Biochemist: Which surface of the target does this nanobody cover? Here are the sequences.

Target, an acyl carrier protein from Burkholderiales: MSNKERYDQVFEKCFSVQPGVLDEKFVYNCIPAWDSVGHMGLIAALEEEFDIMMDTEDIIEFGSYTVGIEKLKKYGVDISA

Starting nanobody: EVQLVESGGGVVQPGGSLRLSCVASRIDFSLSMMAWYRQTPGNQRDWLATIFDGGFTMYADSVKGRFTVSRDNAKNTVYLQMNSLRPEDTALYYCRDIAGDYWGQGTLVTVSS

Backbone model:
């Protein structure tokens, strides 16, 4: 699976959503499941999927699907490729 | 349009205290993840504190124990209480709506004897 497919699957599993909603508008609290608890669950799932440990600042700045793509580059994970 | 307006900055002596306010308009503030940053000339903006919509807070190590972030959803306002201020806290302070990626224009804090 591509990194994009792996990234999207984490979101789909965490929030029970389809790939079509994953764009720049998919942000914290855009659905009830992405609240503070869901946020930490998402981060933990991404850390496990890609074998990384995100810094606190990156965790709190991970405010949307598209911002997350940029944050993962710091950890050697290129979603766009 | 979304507006975030910081206030409460000023000149204060070392060891002093200030409370910053940030009033938000045209966002769903009760569901927002709000944060404070600061910037000194020639440097990137540094994250200081975040408050989630449910009241959960996180702090940078540099300010933990001295700064407190809080919110008043009835007033669409996030606060930063700054105690035990030091000269190195001198900066332009910004609030940010993290998910919406909106920034205020900043309020200047100067800590000088």
């Amino acid at each position: 699976m591509s990194n994009k497919e792996r990234y999207d699957q984490v979101f789909e599993k965490c929030f029970s959503v389809q790939p079509g909603v994953l764009d720049e508008k998919f942000v914290y609290n855009c659905i009830p499941a992405w609240d503070s608890v869901g946020h930490m669950g998402l981060i933990a799932a991404l850390e496990e999927e890609f074998d990384i440990m995100m810094d606190t600042e990156d965790i709190i700045e991970f405010g949307s699907y598209t911002v997350g793509i940029e944050k993962l580059k710091k950890y050697g994970v290129d979603i766009s490729a | 349009e979304v507006q975030l307006v910081e206030s409460g900055g000023g000149v204060v002596q070392p060891g002093g205290s200030l409370r910053l306010s940030c009033v938000a308009s045209r966002i769903d503030f009760s569901l927002s993840m709000m944060a404070w940053y600061r910037q000194t000339p020639g440097n990137q903006r540094d994250w200081l504190a975040t408050i989630f919509d449910g009241g959960f807070t996180m702090y940078a190590d540099s300010v933990k124990g001295r700064f407190t972030v809080s919110r008043d959803n009835a007033k669409n306002t996030v606060y930063l209480q700054m105690n035990s201020l030091r000269p190195e806290d001198t900066a332009l302070y910004y609030c940010r709506d993290i998910a919406g990626d909106y920034w205020g224009q900043g309020t200047l804090v100067t800590v000088s004897s």

Structural biologist: It covers a patch of loop and helix, with Val27, Tyr28 and Asn29 in a loop and Ser36, His39, Thr56, Glu57, Ile60 and Glu61 in helices. Numbering runs sequentially along each chain, without an antibody scheme. All structures and effects here come from computed models of the interface, not from measurement.

Biochemist: What happens with the binder's isoleucine 98 to asparagine and alanine 99 to tryptophan, both in CDR3?

Structural biologist: Predicted affinity decreases sharply. Originally Ile98 rests against the target's Ile60 and Glu61, and Ala99 against its Val27 and Tyr28. The mutant has no reliable placement, and either lost hydrophobic contact or added bulk could be responsible.

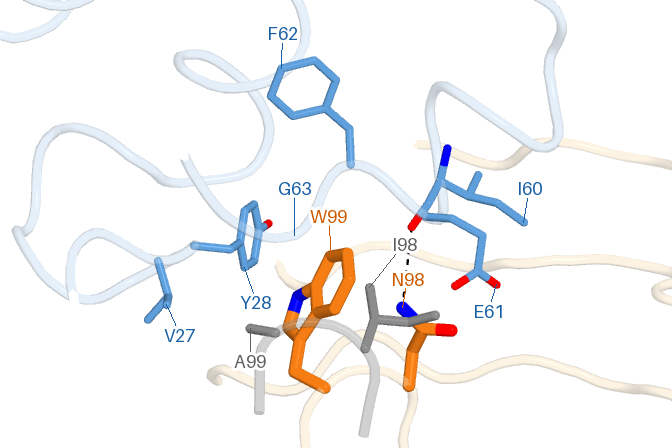
Isoleucine 98 to asparagine and alanine 99 to tryptophan near Val27, Tyr28, Ile60 and Glu61, with old side chains gray, new ones orange and target residues blue. The close-ups each come from a single predicted structure, whose polar contacts are dashed; some don't hold up in repeat predictions, and the text doesn't count them.

Biochemist: And phenylalanine 52 to asparagine, in CDR2, with isoleucine 98 to tryptophan?

Structural biologist: The modelled interface deteriorates badly, leaving no trustworthy arrangement. The Phe52 ring touches the target's Tyr28, Ser36, His39 and Ile60, a span asparagine probably cannot cover, though tryptophan might also crowd Ile98's place.

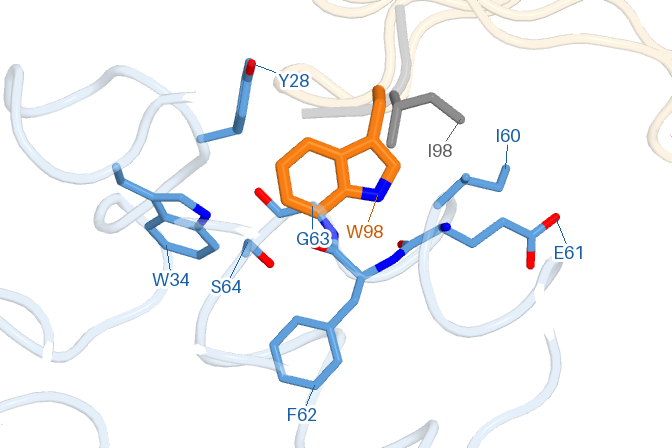
Isoleucine 98 to tryptophan, overlaid on the earlier design's pose, near the target's Ile60 and Glu61.

Biochemist: What about methionine 33 to tryptophan, in CDR1?

Structural biologist: There is a large decrease in predicted affinity. Flexible Met33 lies against the target's Tyr28, whereas the mutant finds no convincing fit. A rigid double ring may need too much room.

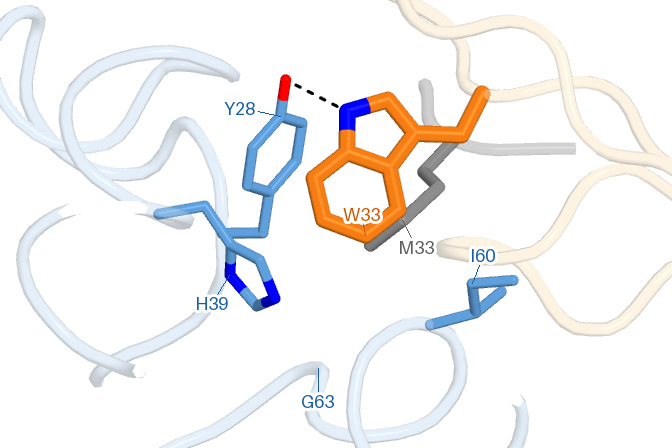
Methionine 33 to tryptophan near the target's Tyr28, His39 and Ile60.

Biochemist: Aspartate 53 to leucine, in CDR2?

Structural biologist: Predicted affinity decreases steeply. Asp53 hydrogen-bonds to the target's Tyr28 and Asn29. Leucine's side chain cannot form such bonds, which may be why this mutant's position is uncertain.

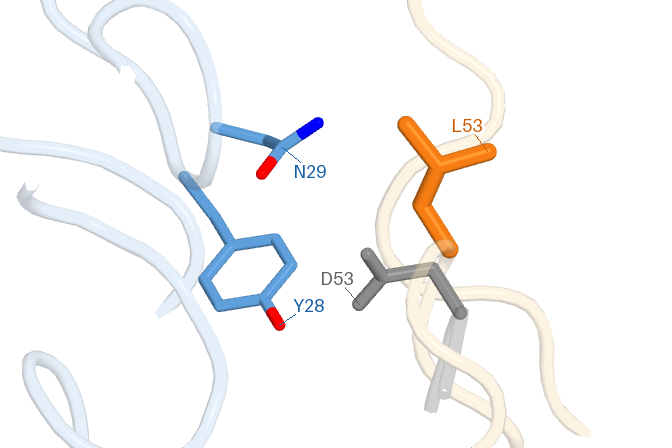
Aspartate 53 to leucine beside the target's Tyr28 and Asn29.

Biochemist: How about threonine 50 to asparagine with methionine 58 to phenylalanine, both in CDR2?

Structural biologist: The modelled interface improves, and this mutant becomes the running best. Both positions keep their contact with the target's Ile60, and Phe58 also reaches its Met40 and Thr56. The broader nonpolar face plausibly helps, but the two mutations cannot be credited separately.

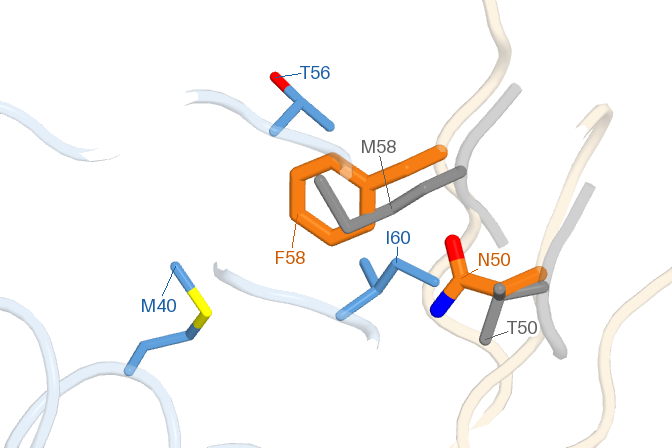
Threonine 50 to asparagine and methionine 58 to phenylalanine near the target's Met40, Thr56 and Ile60.

Biochemist: On that background, what does phenylalanine 52 to aspartate do?

Structural biologist: It greatly decreases predicted affinity, and no dependable complex emerges. A small charged group replaces the ring lying against the target's Tyr28, Ser36 and His39. As a lone mutation, it suggests that the ring itself matters.

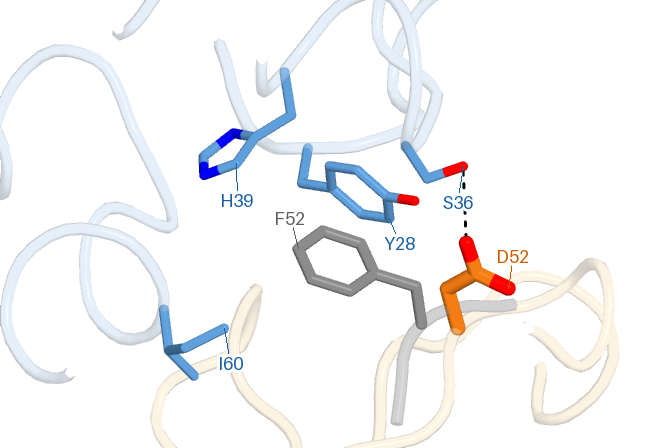
Phenylalanine 52 to aspartate among the target's Tyr28, Ser36, His39 and Ile60.

Biochemist: And phenylalanine 58 to valine with isoleucine 98 to valine?

Structural biologist: The modelled interface deteriorates. Val58 retains the target's Ile60 but loses Met40 and Thr56, while Val98 still touches Glu61. The binder's Asn50 gains a hydrogen bond to the Ile60 backbone, apparently too little to offset the shortened side chains.

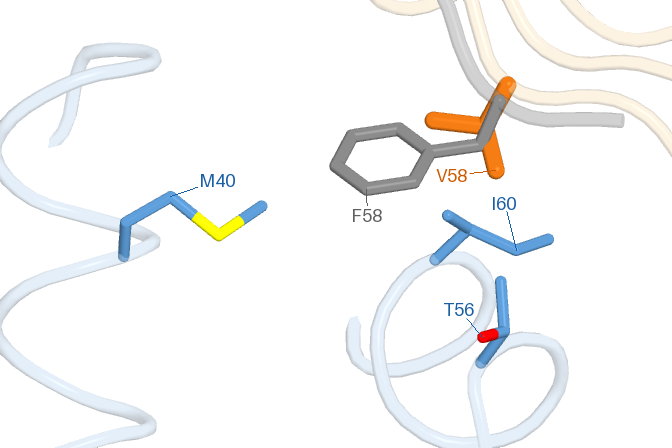
Phenylalanine 58 to valine near the target's Met40, Thr56 and Ile60.

Biochemist: What comes of alanine 99 to aspartate?

Structural biologist: A steep decrease in predicted affinity, with no settled orientation. Alanine's methyl group nestles against the target's Val27 and Tyr28, where a larger, charged group is probably hard to accommodate.

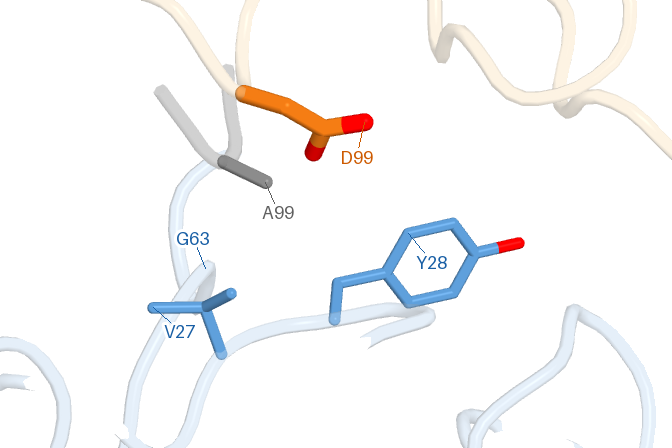
Alanine 99 to aspartate near the target's Val27, Tyr28 and Gly63.

Biochemist: Serine 32 to phenylalanine, in CDR1, with asparagine 50 to tyrosine?

Structural biologist: The modelled interface deteriorates severely. Ser32 only grazes the target's Tyr28, and Asn50 sits against its Ile60. Either new ring could cause crowding, but the mutant's placement is too uncertain to tell.

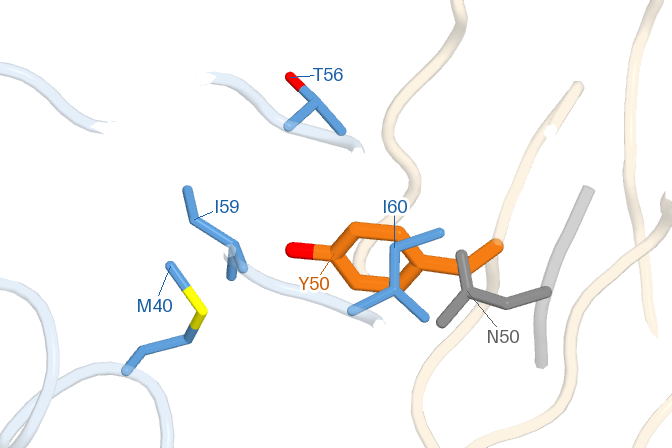
Asparagine 50 to tyrosine near the target's Met40, Thr56, Ile59 and Ile60.

Biochemist: What about methionine 33 to leucine?

Structural biologist: Predicted affinity increases substantially, making this the running best, with Asn50 and Phe58 carried along. Met33 touches the target's Tyr28 and Ile60 in the preceding design, and Leu33 touches only Tyr28. Contacts alone don't explain the gain; perhaps the compact, less flexible leucine fits the ring better.

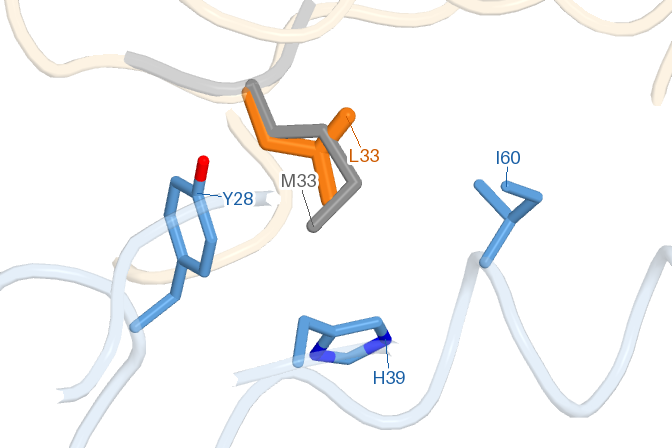
Methionine 33 to leucine near the target's Tyr28, His39 and Ile60.

Biochemist: And leucine 33 to methionine with phenylalanine 56 to leucine, in CDR2?

Structural biologist: Predicted affinity decreases. Met33 regains the target's Ile60, but Leu56 loses the contact Phe56 makes with Ser36, and the binder's Ala99 leaves Tyr28. Undoing the Leu33 gain could account for the decline, so Phe56's importance stays unclear.

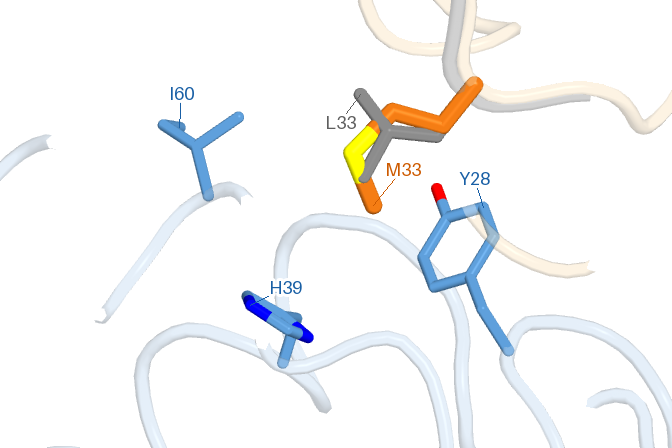
Leucine 33 to methionine near the target's Tyr28, His39 and Ile60.

Biochemist: Leucine 33 to glutamate?

Structural biologist: The modelled interface deteriorates greatly. Glu33 still meets the target's Tyr28, but the binder's Phe52 loses Ile60 and its Ala99 loses Tyr28. A charge seems to unsettle this hydrophobic cluster.

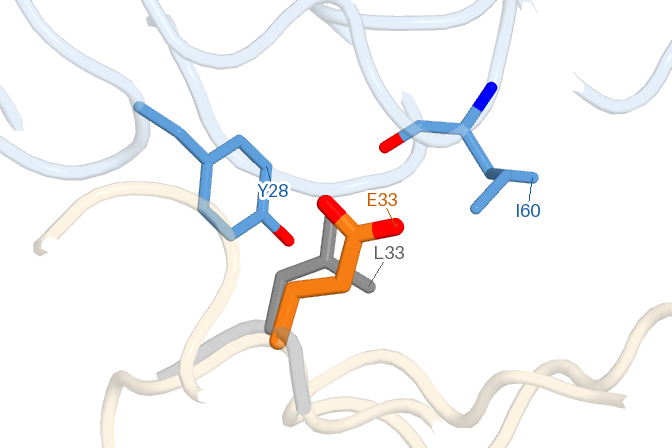
Leucine 33 to glutamate near the target's Tyr28 and Ile60.

Biochemist: How does phenylalanine 58 to methionine with alanine 99 to serine fare?

Structural biologist: Predicted affinity decreases a great deal. Met58 keeps the target's Ile60 but gives up Thr56, and the more polar Ser99 keeps Val27 but gives up Tyr28. Either loss may contribute.

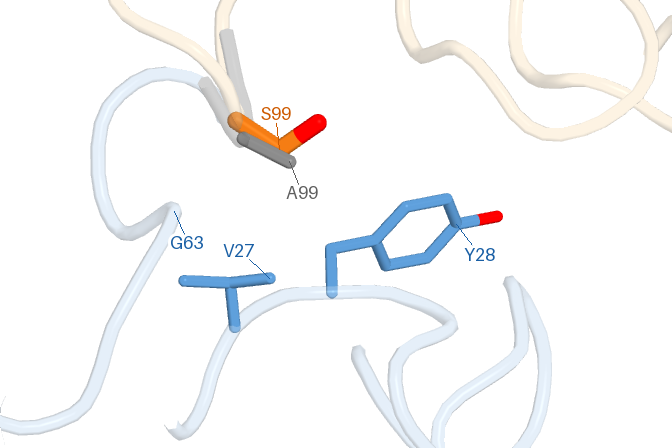
Alanine 99 to serine near the target's Val27, Tyr28 and Gly63.

Biochemist: And serine 32 to methionine with leucine 33 to tyrosine?

Structural biologist: They bring a large deterioration in the modelled interface. Position 32 trades a glancing contact with the target's Tyr28 for one with Asn29. Tyr33 keeps Tyr28, adds Ile60 and hydrogen-bonds to its backbone, yet the binder's Asp53 loses its bond to Asn29. The extra bulk may displace neighbors.

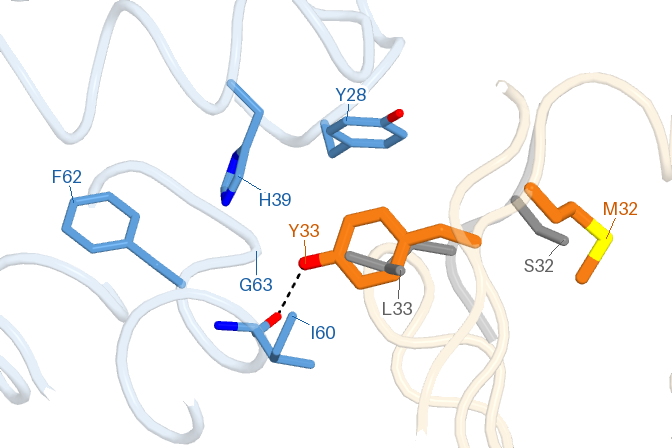
Serine 32 to methionine and leucine 33 to tyrosine near the target's Tyr28, His39 and Ile60.

Biochemist: What does asparagine 50 to leucine do?

Structural biologist: Predicted affinity decreases sharply. Leu50 still touches the target's Ile60, but the binder's Tyr37 stops packing against Glu61, Phe52 against Ile60, and Phe58 against Thr56. Despite its hydrophobic partner, this position seems to suit a small polar residue.

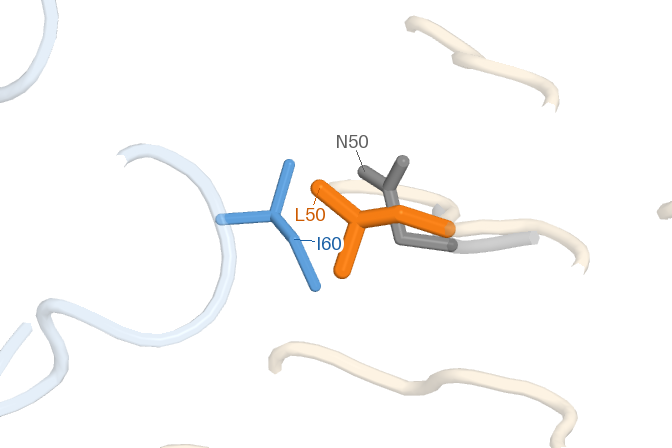
Asparagine 50 to leucine beside the target's Ile60.

Biochemist: And alanine 99 to leucine?

Structural biologist: The modelled interface deteriorates heavily. Leu99 keeps the target's Tyr28 but loses Val27, while the binder's Leu31, Leu33 and Tyr37 lose packing against Asn29, Tyr28 and Glu61, respectively. Even uncharged bulk appears to push the partners apart.

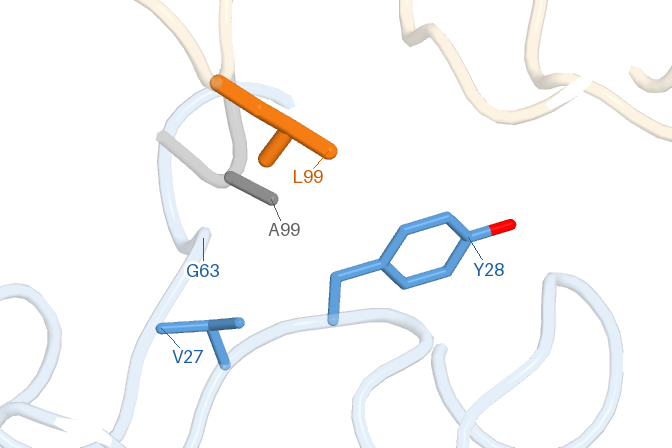
Alanine 99 to leucine near the target's Val27, Tyr28 and Gly63.

Biochemist: Which design is best overall?

Structural biologist: The one carrying methionine 33 to leucine, threonine 50 to asparagine and methionine 58 to phenylalanine. Its interface is confidently modelled, and its predicted affinity is far above the starting design's.

Final nanobody: EVQLVESGGGVVQPGGSLRLSCVASRIDFSLSLMAWYRQTPGNQRDWLANIFDGGFTFYADSVKGRFTVSRDNAKNTVYLQMNSLRPEDTALYYCRDIAGDYWGQGTLVTVSS

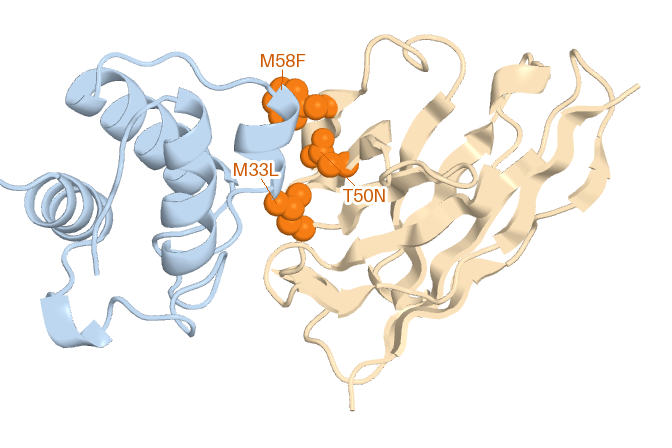
The whole final complex, with the target pale blue, the binder pale orange and the mutated side chains as orange spheres.

Biochemist: So what does this target want from a binder?

Structural biologist: The predictions favor close nonpolar packing around the target's Tyr28 and Ile60. On the binder, that means compact leucine at 33, an aromatic ring at 52, tiny alanine at 99 and, on evidence from paired mutations, phenylalanine at 58 and isoleucine at 98. They also favor small, polar asparagine at 50, and aspartate at 53 to hydrogen-bond with the target's Tyr28 and Asn29.

The binder's framework Trp47 covers the target's Thr56, Glu57 and Ile60, while its Tyr37 and Arg96 hold Glu61 through a hydrogen bond and a salt bridge, though none of these is varied.

The models disfavor negative charge at binder positions 33, 52 and 99, large rings at 33, and leucine at 50, 53 or 99. An added contact seems worth little if it costs the neighbors theirs.